Antibody Fv variants against an actinomycete DUF1905 protein

The target was a DUF1905 domain-containing protein from Actinomycetes, possibly a single domain of it: MPFHATLVRRPGPGGWVFAPVPGSHAPEVAGPFGRVPVTATVDGHTWATSVWRDREAGWLLPVPARVRRGKDDGDTVIAEVAVDPGRL

The starting binder was an antibody Fv: VH: QVQLVQSGAEVKKPGASVKVSCKASGYTFTSYFIHWVRQAPGQGLEWMGRINPKYGTTKYAPRLQDRVTMTRDTSTSTVYMELSSLRSEDTAVYYCARLNVDTATVFDVWGQGTTVTVSS VL: DVVMTQSPLSLPVTLGQPASISCKSSQSLSVYGYNDFLNWFQQRPGQSPRRLIYKTSERDSGVPDRFSGSGSGTDFTLKISRVEAEDVGVYYCMQSLQSPTTFGQGTRLEIK

Modelled complex:
């Protein structure tokens, strides 16, 4: 089930860009180290990654530059995540 | 109640700068980007840029990026837009509008507008 | 930049009659099969813009059901089934797919 998200660039080394994942579209429980492997789709681009459980911000989907195609902090994407049980 | 309340009208001379404030209330300030949109007299709407109030990160319209600066003060829930090297074509009403980080809800609330007049 | 083109730019309408406004984008606004990045705003005389429609066809809270939006790809339409006096103002379409966010030129609706 796709959802809209506004990309957020978080400060710190690396400067990763994340799409917030609503609780209704997120895993029920965190995996090891607060991560759950997923197959993600953003704006029609599909790849394997993990969603990250952040204590303050909830679930976050890291979105690499190659997937974002120029979108950055404050841009809206359509995203989908599906837990990848083969990588649990 | 959710509000964006902007600072009052400004009259400026060419070459000066103006700084317009947008104070948020009734919602979690850091959960919404603030965008700025201006409207010259009798004209349509022009997007100027945006700021993420949580981290202070910004993006500006390419036509304005040399002259616009957006900042925020989280302690007062206020965003600022400063436009420098003013020209007569910068005469406009300046609006702030919010965009939800989590749901991407676009411009559901607008400020009341701030008239900036640039005249020699 | 995505150019948004509205027609007509001036729309005089008899009270109680329907009105229709076209908005065309210079690039497709379809993503992943969804047309969710087209929005409509109303600006009454002397007021800030007010969101009417988002995601092409979703009415914002408090918007009367006589307003409806439709479209896909590059072609979008706002309709008012029966124009009322309070509908006077300028209507803007806006794309939220790509930065910079861009608006149509506006359509001025007046009662004739």
């Amino acid at each position: 089930m796709p959802f809209h998200a506004t990309l957020v660039r978080r400060p710190g080394p690396g400067g990763w860009v994340f799409a917030p994942v609503p609780g209704s579209h997120a895993p029920e429980v965190a995996g090891p180290f607060g991560r759950v492997p997923v197959t993600a789709t953003v704006d029609g681009h599909t790849w394997a990654t993990s969603v990250w459980r952040d204590r303050e911000a909830g679930w976050l989907l890291p979105v690499p530059a190659r997937v974002r195609r120029g979108k950055d902090d404050g841009d809206t994407v359509i995203a989908e995540v599906a837990v990848d049980p083969g990588r649990l | 109640q959710v509000q964006l309340v902007q600072s009052g009208a400004e009259v400026k001379k060419p070459g000066a700068s103006v700084k317009v404030s947008c104070k948020a209330s009734g919602y979690t300030f850091t959960s919404y980007f603030i965008h700025w949109v201006r409207q010259a007299p009798g004209q349509g709407l022009e997007w100027m840029g945006r700021i993420n109030p949580k981290y202070g990160t910004t993006k500006y319209a390419p036509r304005l990026q040399d002259r616009v600066t957006m900042t925020r003060d989280t302690s007062t829930s206020t965003v600022y837009m400063e436009l420098s090297s003013l020209r007569s074509e910068d005469t406009a009403v300046y609006y702030c509008a919010r965009l939800n980080v989590d749901t991407a809800t676009v411009f559901d609330v607008w400020g009341q507008g701030t008239t900036v007049t640039v005249s020699s | 930049d995505v150019v948004m083109t509205q027609s007509p730019l001036s729309l005089p309408v008899t009270l109680g009659q329907p009105a229709s406004i076209s908005c065309k984008s210079s690039q497709s606004l379809s993503v992943y099969g969804y047309n969710d990045f087209l929005n409509w705003f109303q600006q009454r005389p002397g007021q800030s813009p007010r969101r009417l429609i988002y995601k092409t066809s979703e009415r914002d809270s408090g918007v009367p059901d006589r307003f409806s939006g439709s479209g896909s790809g590059t072609d979008f339409t706002l309709k008012i089934s029966r124009v009322e006096a309070e509908d006077v103002g300028v209507y803007y379409c806006m794309q939220s797919l790509q930065s910079p966010t861009t608006f149509g030129q506006g359509t001025r609706l007046e009662i004739k």

Binder residues are marked HC (heavy chain) or LC (light chain) and numbered sequentially along each chain. The site centred on two target strands, H4 to R9 and G74 to I78, and neighbouring loops. The HC covered target T6, V8 to P11 and D73 to T76, while the LC lay over target H4, T41 to G44 and D75 to I78. All structures and outcomes here were computed, and none was measured. The starting Fv served as the first working design.

1. HC Y55S shortened a CDR-H2 tyrosine that lay against target V8, R10 and P11 and hydrogen-bonded to R10. Under this edit, predicted affinity moved sharply downward. The variant could not be placed reliably on the target, probably because serine kept a hydroxyl but lacked the ring's reach and packing surface.

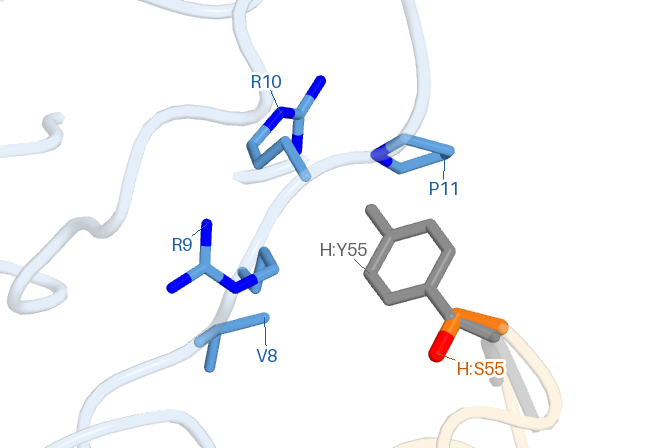
HC Y55S is shown with the old side chain in gray, the new one in orange and target V8, R9, R10 and P11 in blue. Here and below, any dashes link polar atoms that lie close in one sampled model; some don't hold up in repeat predictions, and the text doesn't count them.

2. HC A104I/LC V31R enlarged two residues, an alanine resting on target H4, A5 and T76 and a valine touching target D43 and I78. On this prediction, the pair would make binding much weaker. No dependable complex emerged. Crowding was a plausible cause, though neither edit could be singled out.

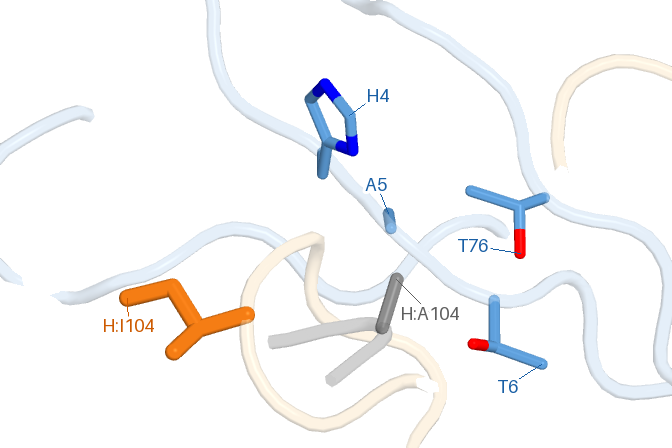
HC A104I is overlaid on the earlier design's pose, beside target H4, A5, T6 and T76.

3. HC V101E/LC D36L replaced a valine whose backbone hydrogen-bonded to that of target T6 and an aspartate that touched and hydrogen-bonded to target H4. In short, binding was likely far worse. The binding geometry became uncertain, and this variant alone could not separate the charge added on the HC from the polar group removed on the LC.

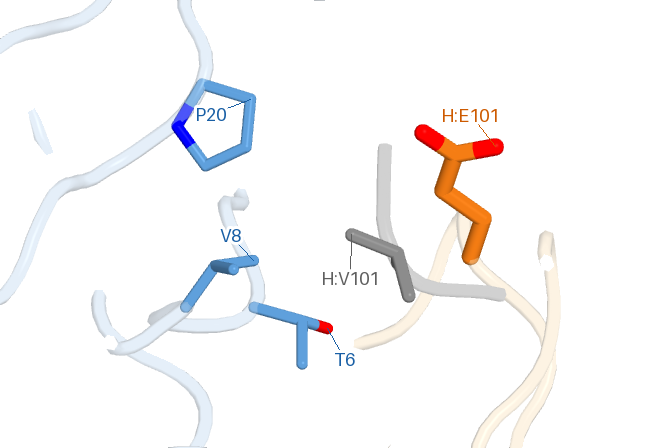
HC V101E is shown near target T6, V8 and P20.

4. LC D36L changed only the aspartate that bonded to target H4. Taken alone, it was predicted to bind far less tightly than the working design. The model again found no secure placement, so this edit sufficed for a large loss without HC V101E. Leucine is similar in size to aspartate but has no polar group, which suggested that the hydrogen bond mattered.

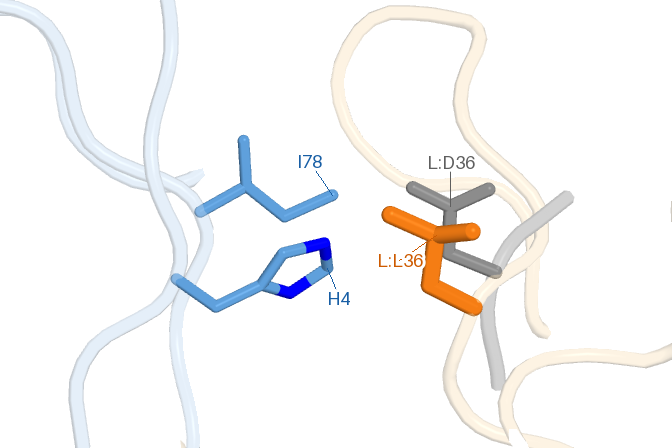
LC D36L is shown beside target H4 and I78.

5. HC T103Q lengthened a CDR-H3 threonine that only grazed target H4. If tested, it would be expected to come out far behind the working design. Its pose was unresolved, and so slight a contact did not explain the loss. The branched threonine may have helped to shape the loop.

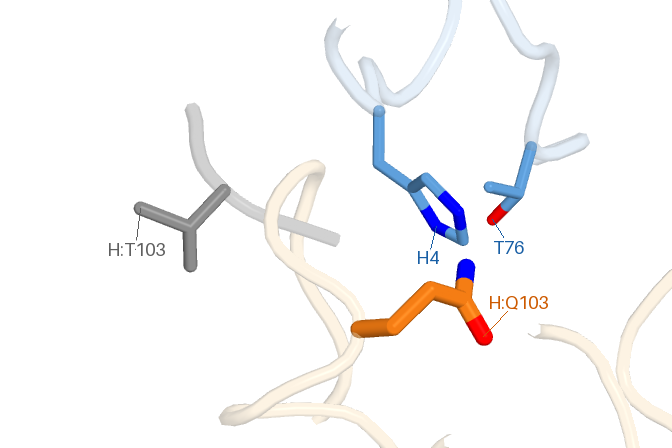
HC T103Q is laid onto the earlier design's pose, near target H4 and T76.

6. LC T101W put a large aromatic ring at a CDR-L3 position with no persistent target contact. This variant was predicted to outbind the working design, and it took over that role. The tryptophan merely brushed target G74, too little to account clearly for the gain. It may have filled spare room or steadied the neighbouring loops.

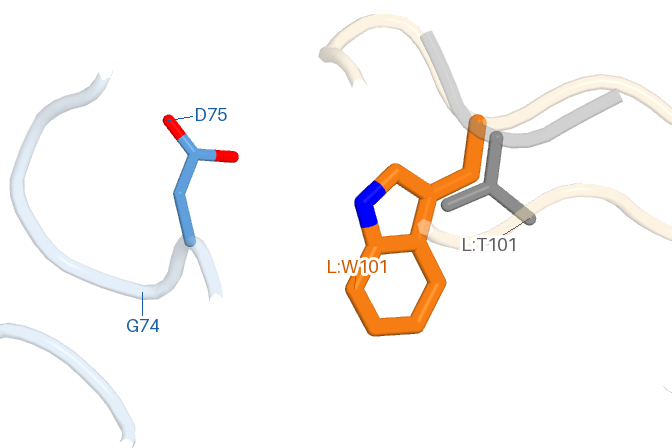
LC T101W is shown near target G74 and D75.

7. HC A104D introduced a carboxylate in place of the alanine, which now rested on target T76. Computed affinity fell steeply under this edit, and no trustworthy arrangement of the complex remained. A snug site suited to a methyl group probably offered neither room for aspartate nor compensation for stripping water from its charge.

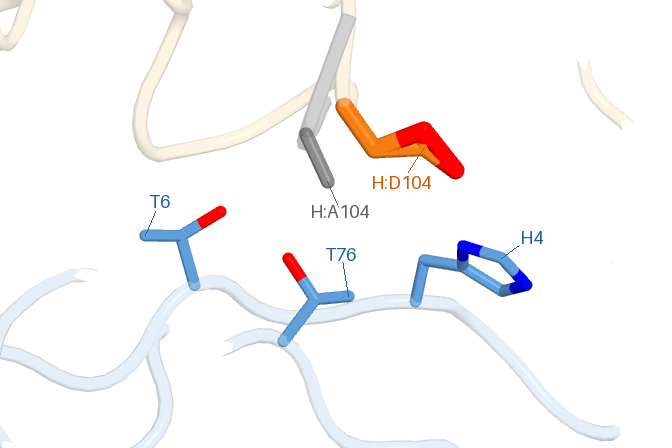
HC A104D is shown among target H4, T6 and T76.

8. HC K54Y exchanged a CDR-H2 lysine that formed a salt bridge with target E56. The prediction was for much weaker binding, and the variant had no well-defined pose. Tyrosine can donate a hydrogen bond but carries no positive charge, so loss of the ion pair was the likely cause.

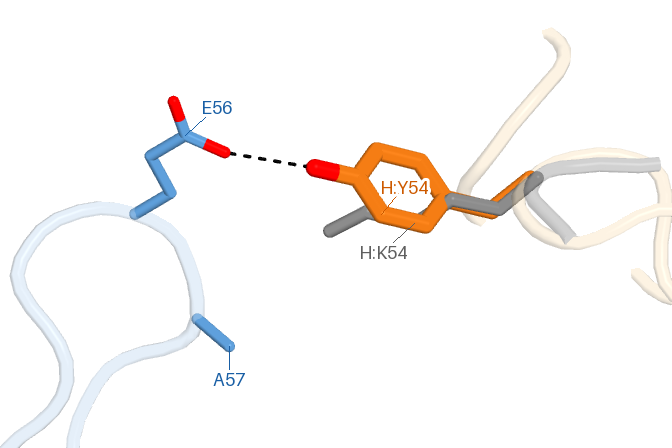
HC K54Y is shown beside target E56 and A57.

9. HC V101R replaced the valine paired backbone to backbone with target T6. The short version was likely worse binding. Arginine kept that bond and added another backbone hydrogen bond to the same threonine, but LC F37 lost contact with target H4. The extra bond may not have repaid the shift in packing or the loss of a compact, strand-favoring side chain.

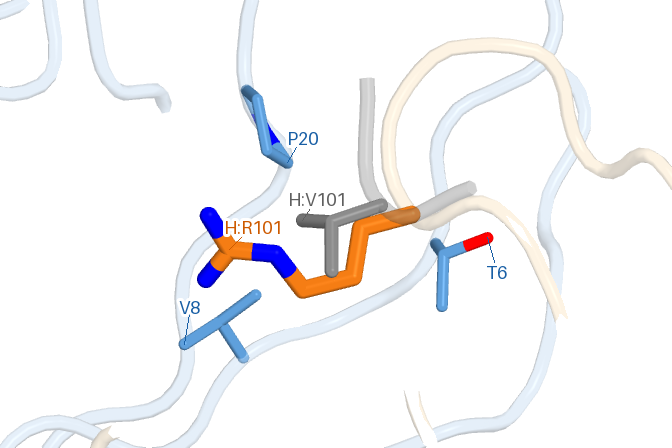
HC V101R is shown near target T6, V8 and P20.

10. LC S99N altered a CDR-L3 serine that hydrogen-bonded to target D75. By the model's estimate, this variant might well bind less tightly than the working design. Asparagine preserved the bond, and HC V101 gained a backbone hydrogen bond to target T6, yet LC F37 again parted from target H4. Accommodating the larger amide may have nudged the interface out of its better fit.

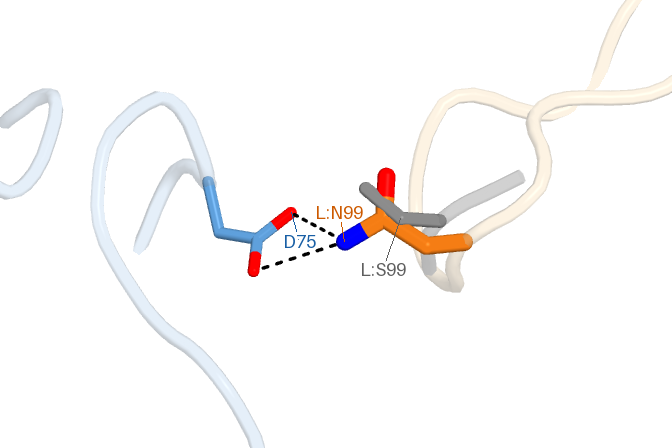
LC S99N is shown beside target D75.

11. LC F37I removed a CDR-L1 ring that bridged target H4, T76 and I78. In a test, it would be expected to finish well behind the working design. The model could not settle on a binding mode. Isoleucine is also hydrophobic, so the broad, flat shape of phenylalanine was probably what the site required.

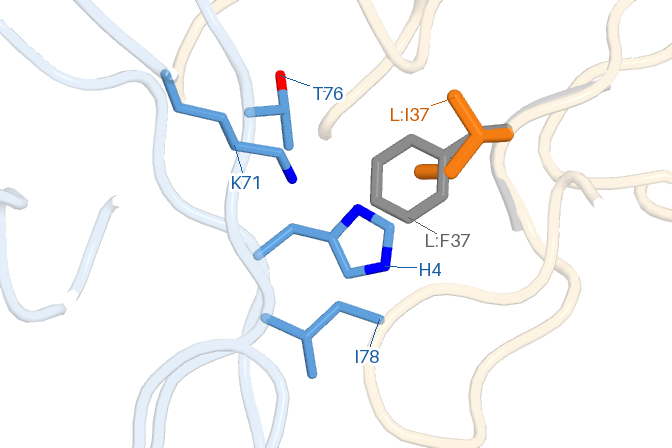
LC F37I is superposed on the earlier design's pose, with target H4, K71, T76 and I78.

12. LC Y32G deleted a CDR-L1 side chain that lay across target T41, D43 and G44. The variant outbound the working design by a wide predicted margin and replaced it. Glycine only skimmed target D43 and G44, but contacts formed elsewhere: HC L99 with target T76, HC A104 with target A5, and LC D36 with target I78. Meanwhile LC V31 left target I78, and LC F37 left target H4. Less bulk, or glycine's backbone freedom, may have let the Fv seat better on the central strands.

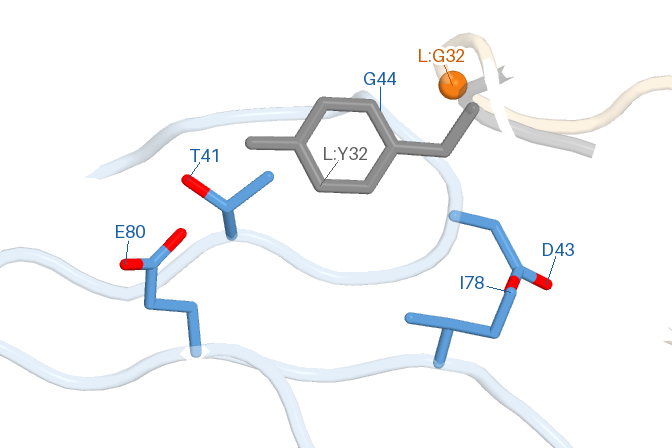
LC Y32G is shown with target T41, D43, G44, I78 and E80.

13. HC L99N substituted an amide for the CDR-H3 leucine nestled against target T6 and T76. Modelled affinity moved far downward. Asparagine hydrogen-bonded to target T6, but the leucine's packing was gone, and target T76 also lost a backbone hydrogen bond with LC S96 and a contact with LC W101. One polar bond was apparently a poor exchange for nonpolar cover over both threonines.

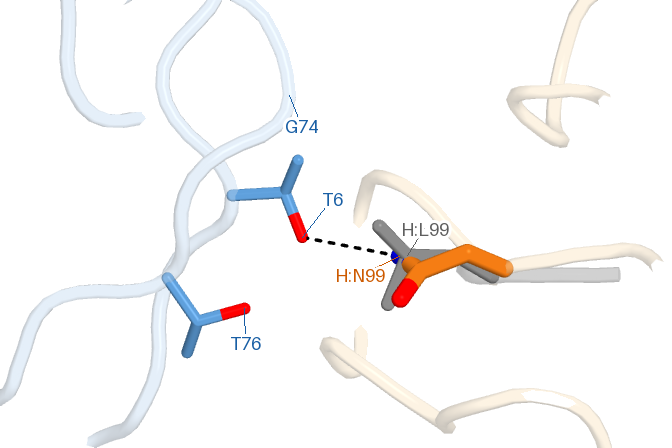
HC L99N is shown among target T6, G74 and T76.

14. LC G32K placed a long, positive side chain where glycine lightly touched target D43 and G44. On this prediction, binding would be much weaker. No reliable pose was found, despite the prospect of pairing with the aspartate. Both lysine and tyrosine ranked far below glycine, pointing to a need for small size or flexibility.

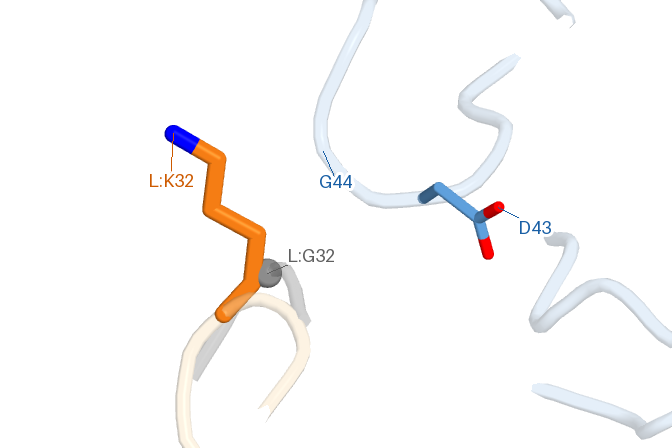
LC G32K is shown near target D43 and G44.

15. HC F33S/LC V31K changed a phenylalanine covering target T6, D73 and G74 and a valine adjoining target D43. The verdict was likely far worse binding, with the Fv's position left in doubt. Lost aromatic packing, an ill-fitting lysine or both could have been responsible.

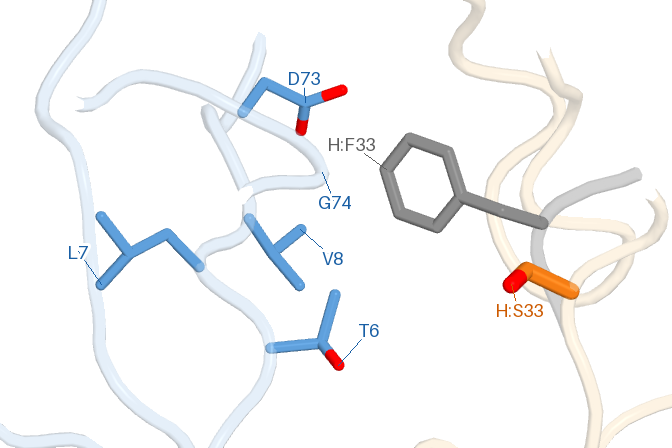
HC F33S is shown with target T6, L7, V8, D73 and G74.

16. HC P53A/LC D36H replaced a proline with no lasting target contact and the aspartate that hydrogen-bonded to target H4 and touched both H4 and I78. The variant was predicted to bind more tightly than the working design, and both edits were kept. Histidine made the same contacts as aspartate, including the hydrogen bond that leucine could not offer, and alanine still had no regular partner on the target. The contacts did not explain the gain, and neither edit could be credited alone.

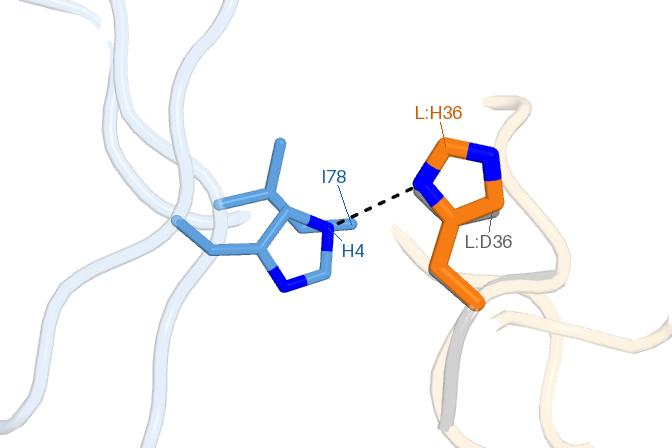
LC D36H is shown beside target H4 and I78.

The best design overall carried HC P53A and LC Y32G/D36H/T101W. Its interface was modelled with confidence, and its predicted binding was far better than that of the starting Fv.

Its sequence was: VH: QVQLVQSGAEVKKPGASVKVSCKASGYTFTSYFIHWVRQAPGQGLEWMGRINAKYGTTKYAPRLQDRVTMTRDTSTSTVYMELSSLRSEDTAVYYCARLNVDTATVFDVWGQGTTVTVSS VL: DVVMTQSPLSLPVTLGQPASISCKSSQSLSVGGYNHFLNWFQQRPGQSPRRLIYKTSERDSGVPDRFSGSGSGTDFTLKISRVEAEDVGVYYCMQSLQSPWTFGQGTRLEIK

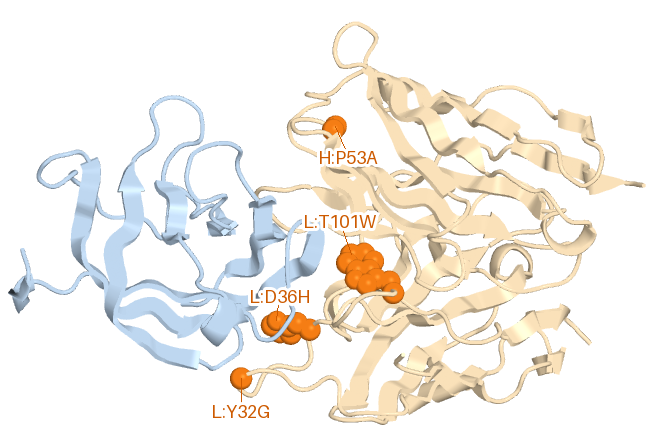
The final complex is shown with the target in pale blue, the binder in pale orange and the side chains that differ from the start as orange spheres.

The predictions favored close, largely nonpolar packing on the two target strands: leucine at HC 99 over target T6 and T76, a small alanine at HC 104, and an aromatic ring at LC 37 over target T76 to I78. HC V101 supplied backbone pairing with target T6. HC F33 covered the same threonine, though its contribution was never isolated.

Around this core, they favored tyrosine at HC 55 against target V8 to P11, a positive charge at HC 54 for target E56, a hydrogen-bonding side chain at LC 36 for target H4, and a short serine at LC 99 for target D75. HC R50 and T57 engaged target D75 and D73 but were never varied. Glycine at LC 32, tryptophan at LC 101 and threonine at HC 103 were preferred despite modest direct contact. The changes to avoid, on these predictions, were long side chains at LC 32, polar or charged replacements in the CDR-H3 core, loss of the rings at HC 55 and LC 37, and removal of the polar partners of target H4 and E56.